The target was an SCP2 domain-containing protein from Actinomycetota.

Target sequence: MSKWLSQEWLDETRKMAEGQPDRPGASARMQYVVTGAPDGDIEYYWVLENGKILESQLGRLDDAEVTLTTGYDDAMKIQKGELDANAAFMQGKVKVTGNMAKVMSLLPITNSPEYKQLQAEISAITEF

Starting minibinder sequence: SLEDMTIEELLELAYELMKMEDGDEEAIPVLRYALRRADQPHDIEVLEFFLKFVSDRVARKANQ

This is the structural model for those sequences.
Amino acid sequence: MSKWLSQEWLDETRKMAEGQPDRPGASARMQYVVTGAPDGDIEYYWVLENGKILESQLGRLDDAEVTLTTGYDDAMKIQKGELDANAAFMQGKVKVTGNMAKVMSLLPITNSPEYKQLQAEISAITEF
Amino acid sequence: SLEDMTIEELLELAYELMKMEDGDEEAIPVLRYALRRADQPHDIEVLEFFLKFVSDRVARKANQ
């Protein structure tokens, strides 16, 4: 069990994601911002290469191609599986600045059975 | 003009249309056009995903 959005949680989830299929062309440098968390906004980033998470770190990525901003409550519902990530994106609950096409290119992955199983496994080890 | 747009620009146009209350029907021909031009497997996968998503949504709305 690791605390949601801690560096330990990011490290564990990156390791858990190593089993995901290769996805040629699914590469992005992504900044995440979770607003309204109890101790203030949380910033973290992923560096994705062909569907694999190469880096997962708290902080800011200087050369991020896209920034995804989500409120704390919505982000928690997504992480728990109570709100579908693709539905949240399509409903405008995830604000995107930068390269929108990069986010759109990743939605088939977040809708895949492999990713949904991973999401459930991550939720099971997450302390909210 | 659609013919002057990249696959990325066509995807963004389709997404903006899909955010409009009655824009799904207009997004479909944009996605179909982009799919005819796409030659990279990843682009094809993404376009097919969105075309199915919007088509299913239109079908559900028609059953109201």

Every structure and binding outcome described here was predicted by computation, and none was measured.

## Candidate 1: Lys19Arg

Lys19Arg, in the binder's first helix, left predicted binding about the same. The starting design could not be placed reliably on the target, and the new arginine only grazed target Met90 and Gly92. The starting design remained the parent, the best design so far and the basis for the next change.

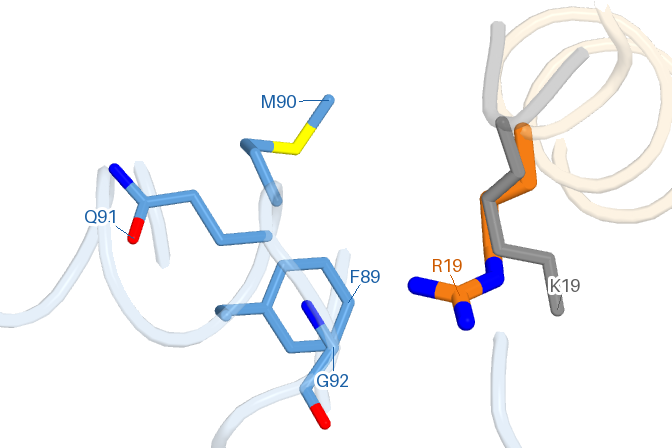
Lys19Arg, with the old side chain gray, the new one orange, and target Phe89, Met90, Gln91 and Gly92 blue. Dashes in these pictures mark polar contacts in a single prediction; the text follows the consensus of the predictions, so the two can differ.

## Candidate 2: Phe49Gln

Phe49Gln, in the third helix, gave a poorer predicted binder and was dropped. An aromatic ring became a polar amide, but neither design had a dependable pose whose contacts could explain the loss.

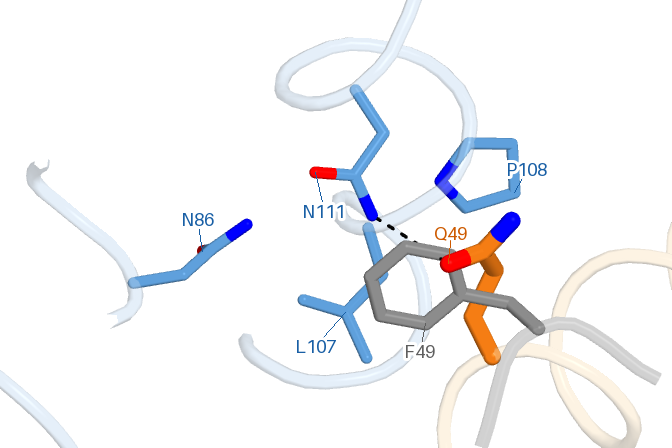
Phe49Gln with target Asn86, Leu107, Pro108 and Asn111.

## Candidate 3: Phe50Leu

The neighbouring change Phe50Leu had little predicted effect and was not kept. With either the ring or the smaller branched side chain, the binder's placement remained uncertain.

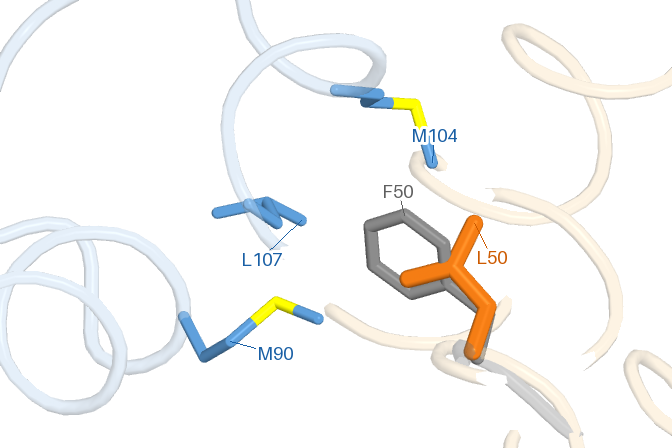
Phe50Leu with target Met90, Met104 and Leu107.

## Candidate 4: Glu8Ser

With Glu8Ser, in the first helix, the modelled interaction was essentially unchanged. The short, uncharged serine merely brushed target Ala101, and the starting design stayed the parent.

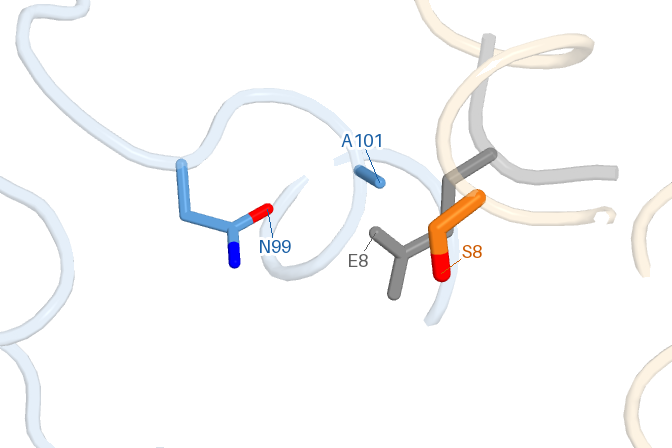
Glu8Ser with target Asn99 and Ala101.

## Candidate 5: Glu8Asp, Lys19Arg and Asp22Asn

Together, Glu8Asp, Lys19Arg and the loop change Asp22Asn were predicted to boost binding, and all three were carried forward. The binder now had a defined pose: Asp8 rested against target Ala101, Arg19 grazed target Gly92, and Asn22 made no lasting contact. Lys19Arg alone had been neutral and the other two were not isolated, so no single change could be credited.

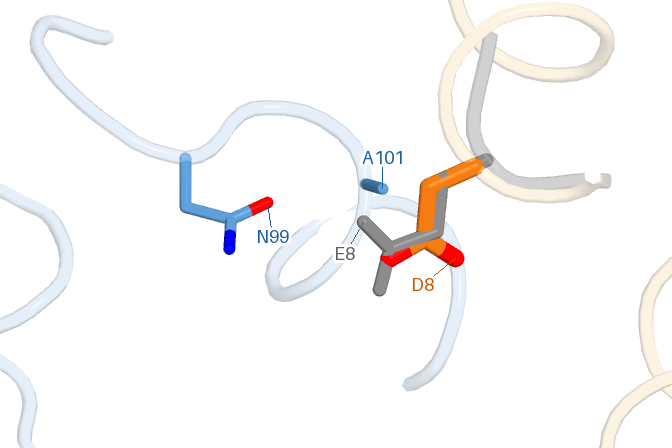
Glu8Asp with target Asn99 and Ala101.

## Candidate 6: Asp8Trp

The predicted effect of Asp8Trp was negative, so aspartate stayed. It had lain against target Ala101, whereas tryptophan left the binder without a reliable pose. The bulky indole may have been hard to accommodate beside this target helix.

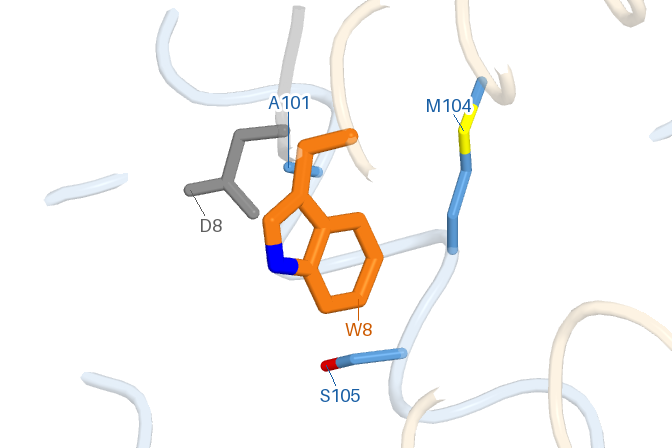
Asp8Trp with target Ala101, Met104 and Ser105.

## Candidate 7: Met18Ala

Met18Ala, in the first helix, was predicted to diminish binding and was discarded. Binder Met18 had leaned on target Met90, and with alanine the pose became uncertain. A methyl group was probably too short to maintain that hydrophobic contact.

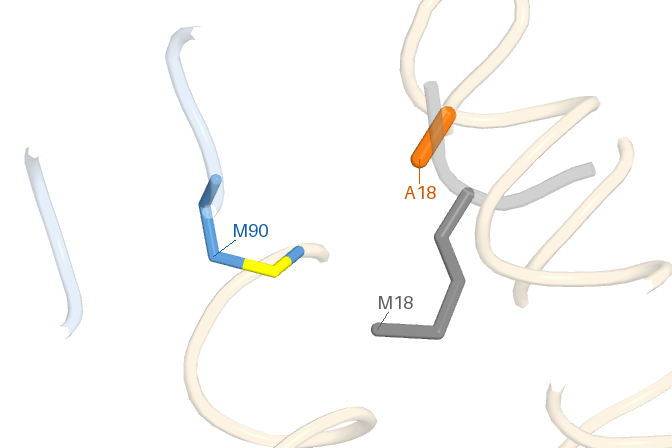
Met18Ala with target Met90.

## Candidate 8: Phe50Met

Phe50Met made no appreciable difference to predicted binding, and the parent stood. Phenylalanine had covered target Met104 and Leu107, while methionine met target Met90 and Met104. Binder Val46 gained contacts with target Met104 and Pro108, and binder Phe49 traded target Pro108 for Asn86. The flexible side chain seemed to redistribute the packing without improving it.

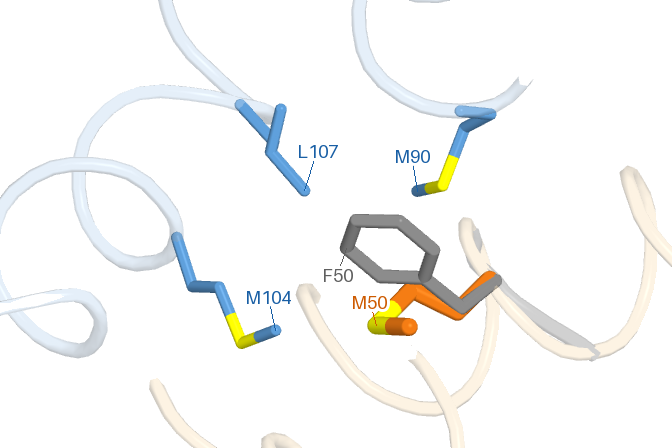
Phe50Met, with the old binder laid onto the new pose, beside target Met90, Met104 and Leu107.

## Candidate 9: Phe50Tyr

The Phe50Tyr candidate was expected to bind about as well as the parent and was not adopted. Tyrosine kept contact with target Met104, hydrogen-bonded to its backbone, and reached Met90 and Pro108 in place of Leu107. Binder Phe49 also left target Leu107 and gained Asn86. These gains and losses may have cancelled.

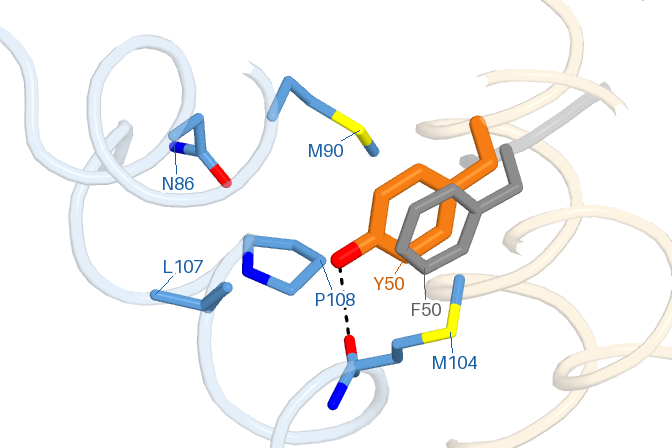
Phe50Tyr with target Asn86, Met90, Met104, Leu107 and Pro108.

## Candidate 10: Val46Thr

With Val46Thr, in the third helix, the modelled interaction got stronger, and this candidate became the parent. Both residues sat against target Ser105, but a salt bridge appeared between binder Glu45 and target Arg23. Threonine preserved valine's branched shape while introducing a hydroxyl, which perhaps suited the polar serine and helped the adjacent charges pair.

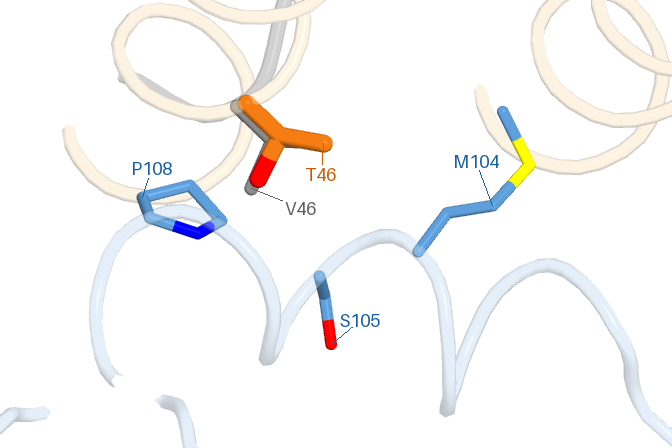
Val46Thr with target Met104, Ser105 and Pro108.

## Candidate 11: His42Leu

His42Leu, one helical turn earlier, produced a better predicted binder and was retained. Like histidine, leucine lay against target Gly25, Ala26 and Ser105. The hydrogen bond to the Ser105 backbone disappeared, while binder Thr46 gained contact with target Met104. A closer fit of the helix may have outweighed the lost bond.

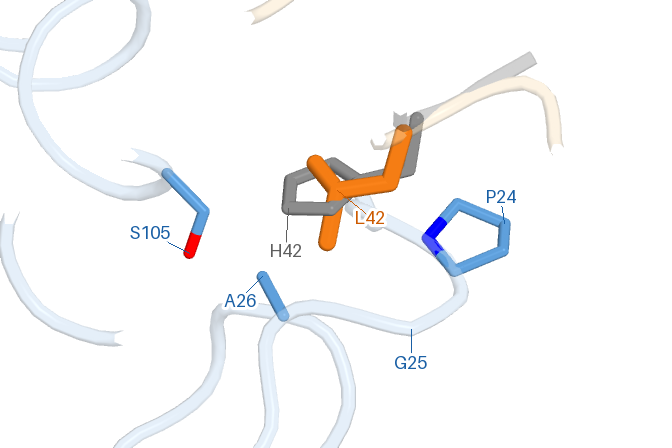
His42Leu with target Pro24, Gly25, Ala26 and Ser105.

## Candidate 12: Phe53Met

Further along the third helix, Phe53Met had a positive predicted effect and joined the parent. Either side chain contacted target Met90, but binder Arg19 now formed a hydrogen bond to that residue's backbone. Methionine, more pliable than an aromatic ring, possibly let the first helix settle into a better position.

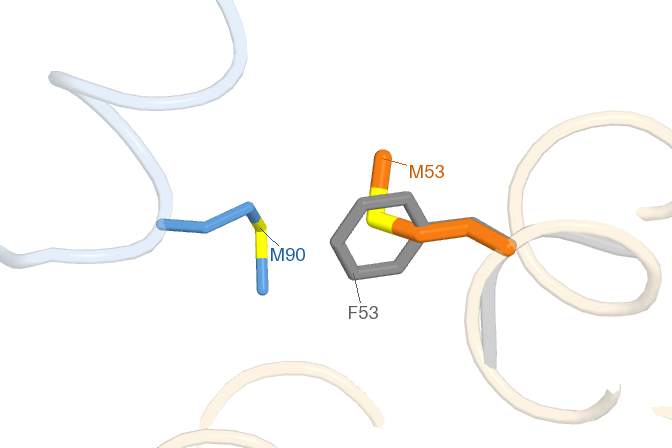
Phe53Met with target Met90.

## Candidate 13: Arg19Tyr

The Arg19Tyr candidate was expected to be a much weaker binder and was rejected. Arginine's hydrogen bond to the backbone of target Met90 gave way to glancing contacts with Met90, Gln91 and Gly92. The rigid ring apparently could not present a hydrogen-bond donor at the end of this target helix as the long, flexible arginine had.

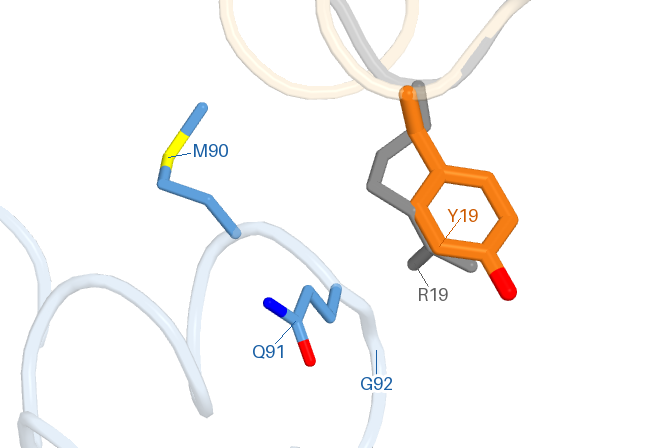
Arg19Tyr with target Met90, Gln91 and Gly92.

## Candidate 14: Leu11Glu

Leu11Glu, in the first helix, was predicted to be roughly neutral, and leucine was kept. Both residues contacted target Met104. Glutamate's methylene groups may have supplied enough nonpolar surface while its charge faced solvent.

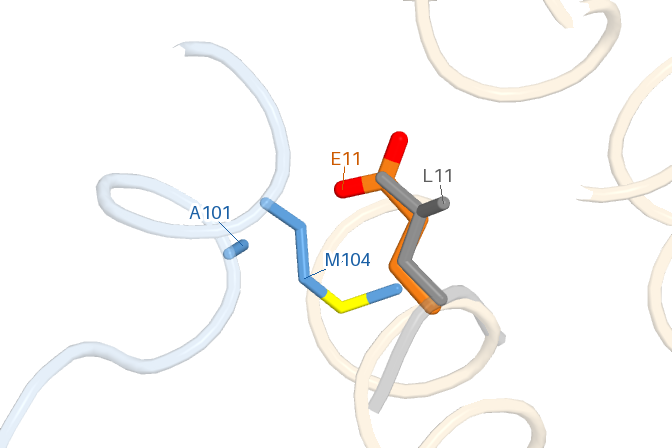
Leu11Glu with target Ala101 and Met104.

## Candidate 15: Leu42Asn

After Leu42Asn, the modelled interaction held about level, so the parent was unchanged. Asparagine kept leucine's contact with target Gly25, gave up Ala26 and Ser105, and hydrogen-bonded to the backbone of Pro24 and Gly25. Polar bonding to this target loop seemed a fair exchange for nonpolar packing.

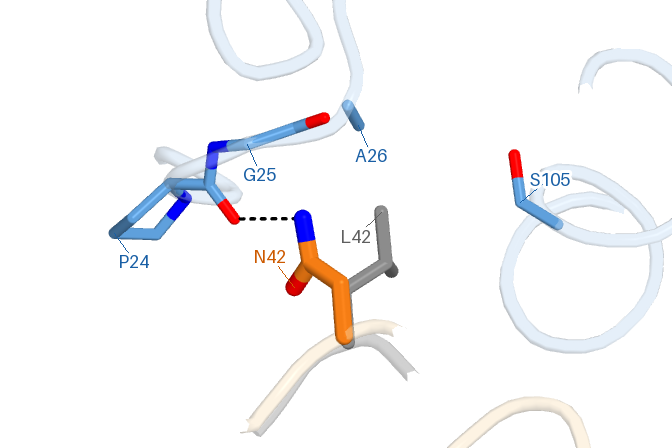
Leu42Asn with target Pro24, Gly25, Ala26 and Ser105.

## Candidate 16: Thr46Tyr

Thr46Tyr was predicted to diminish binding sharply and was set aside. Threonine had nestled against target Met104 and Ser105, but with tyrosine no trustworthy pose emerged. A site that accepted valine and threonine probably lacked room for a large ring.

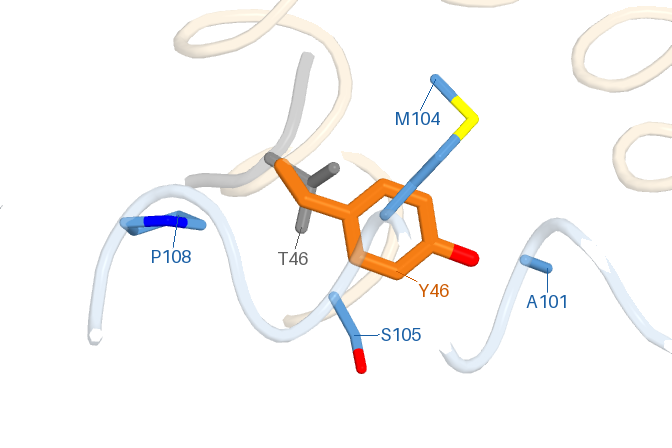
Thr46Tyr with target Ala101, Met104, Ser105 and Pro108.

## Candidate 17: Phe50Ala

With Phe50Ala, the modelled interaction got far weaker, and phenylalanine stayed. Where the ring had covered target Met104 and Leu107, alanine scarcely reached Met104. Binder Tyr15 lost its hydrogen bond to the backbone of target Phe89 and its contact with Met90, and binder Arg19 lost its bond to the Met90 backbone. Bulk at position 50 thus appeared to support the first helix's contacts too.

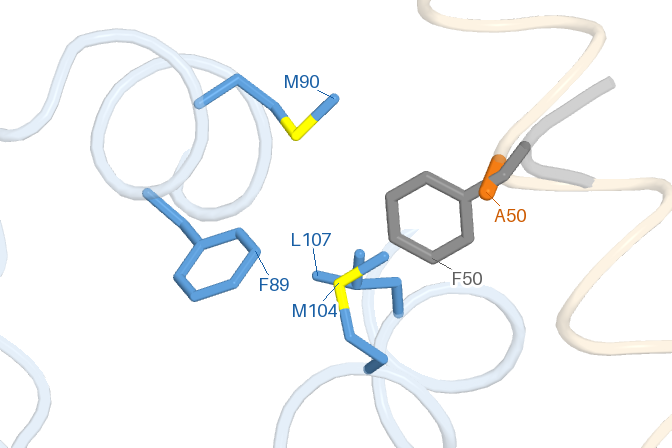
Phe50Ala with target Phe89, Met90, Met104 and Leu107.

## Candidate 18: Phe50Leu

Phe50Leu, repeated on the current parent, gave a far poorer predicted binder and was not kept. Leucine still reached target Met104 but not Leu107, and binder Leu11 and Thr46 both lost contact with Met104. Since methionine and tyrosine had been tolerated in an earlier parent, reach and shape seemed to matter beyond hydrophobicity alone. The same change was probably neutral in the starting design because there was no settled interface to disturb.

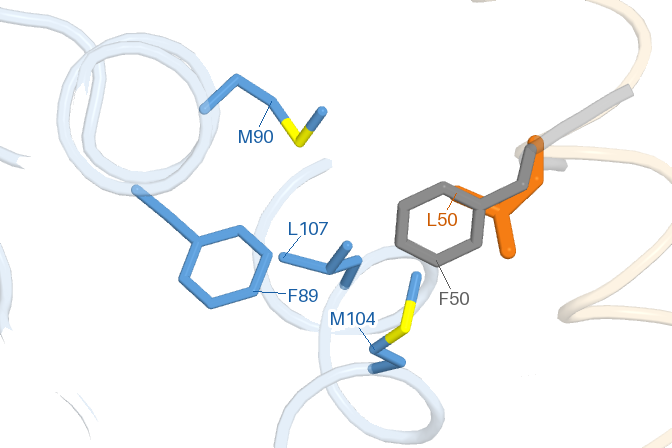
Phe50Leu with target Phe89, Met90, Met104 and Leu107.

## The resulting design

Candidate 12 was the best overall, carrying Glu8Asp, Lys19Arg, Asp22Asn, His42Leu, Val46Thr and Phe53Met. It was expected to be a far stronger binder than the starting design, and its interface was modelled with confidence.

Final sequence: SLEDMTIDELLELAYELMRMENGDEEAIPVLRYALRRADQPLDIETLEFFLKMVSDRVARKANQ

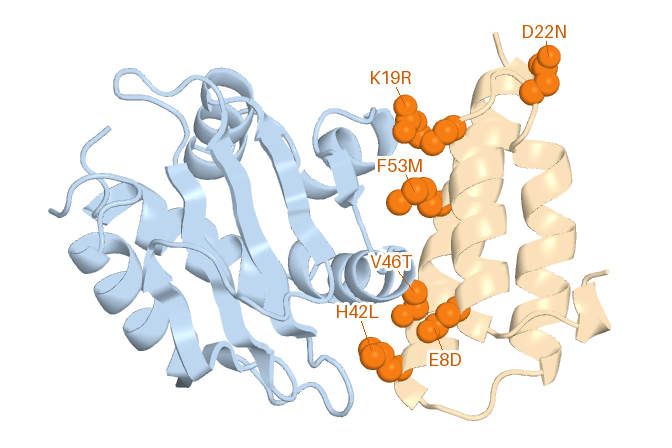
The final complex, with the target pale blue, the binder pale orange and the side chains that differ from the start as orange spheres.

## What the target asked of a binder

The predictions favored two binder helices covering the hydrophobic surface around target Met90, Met104 and Leu107. On the first helix, Tyr15 lay against target Phe89, Met90, Met100 and Met104, Met18 offered a long nonpolar side chain to Met90, and Tyr15 and Arg19 hydrogen-bonded to the target backbone. Position 11 accepted leucine or glutamate.

On the third helix, the predictions favored leucine or asparagine at 42, compact threonine at 46, phenylalanine at 49, an aromatic residue or methionine at 50, and flexible methionine at 53. Binder Phe49 covered target Leu107, Pro108 and Asn111, while the acidic Glu45 paired with target Arg23.

The changes to avoid, by these predictions, were large rings at binder positions 8, 19 and 46, alanine at 18, glutamine at 49, and side chains with too little reach, such as alanine or leucine, at 50.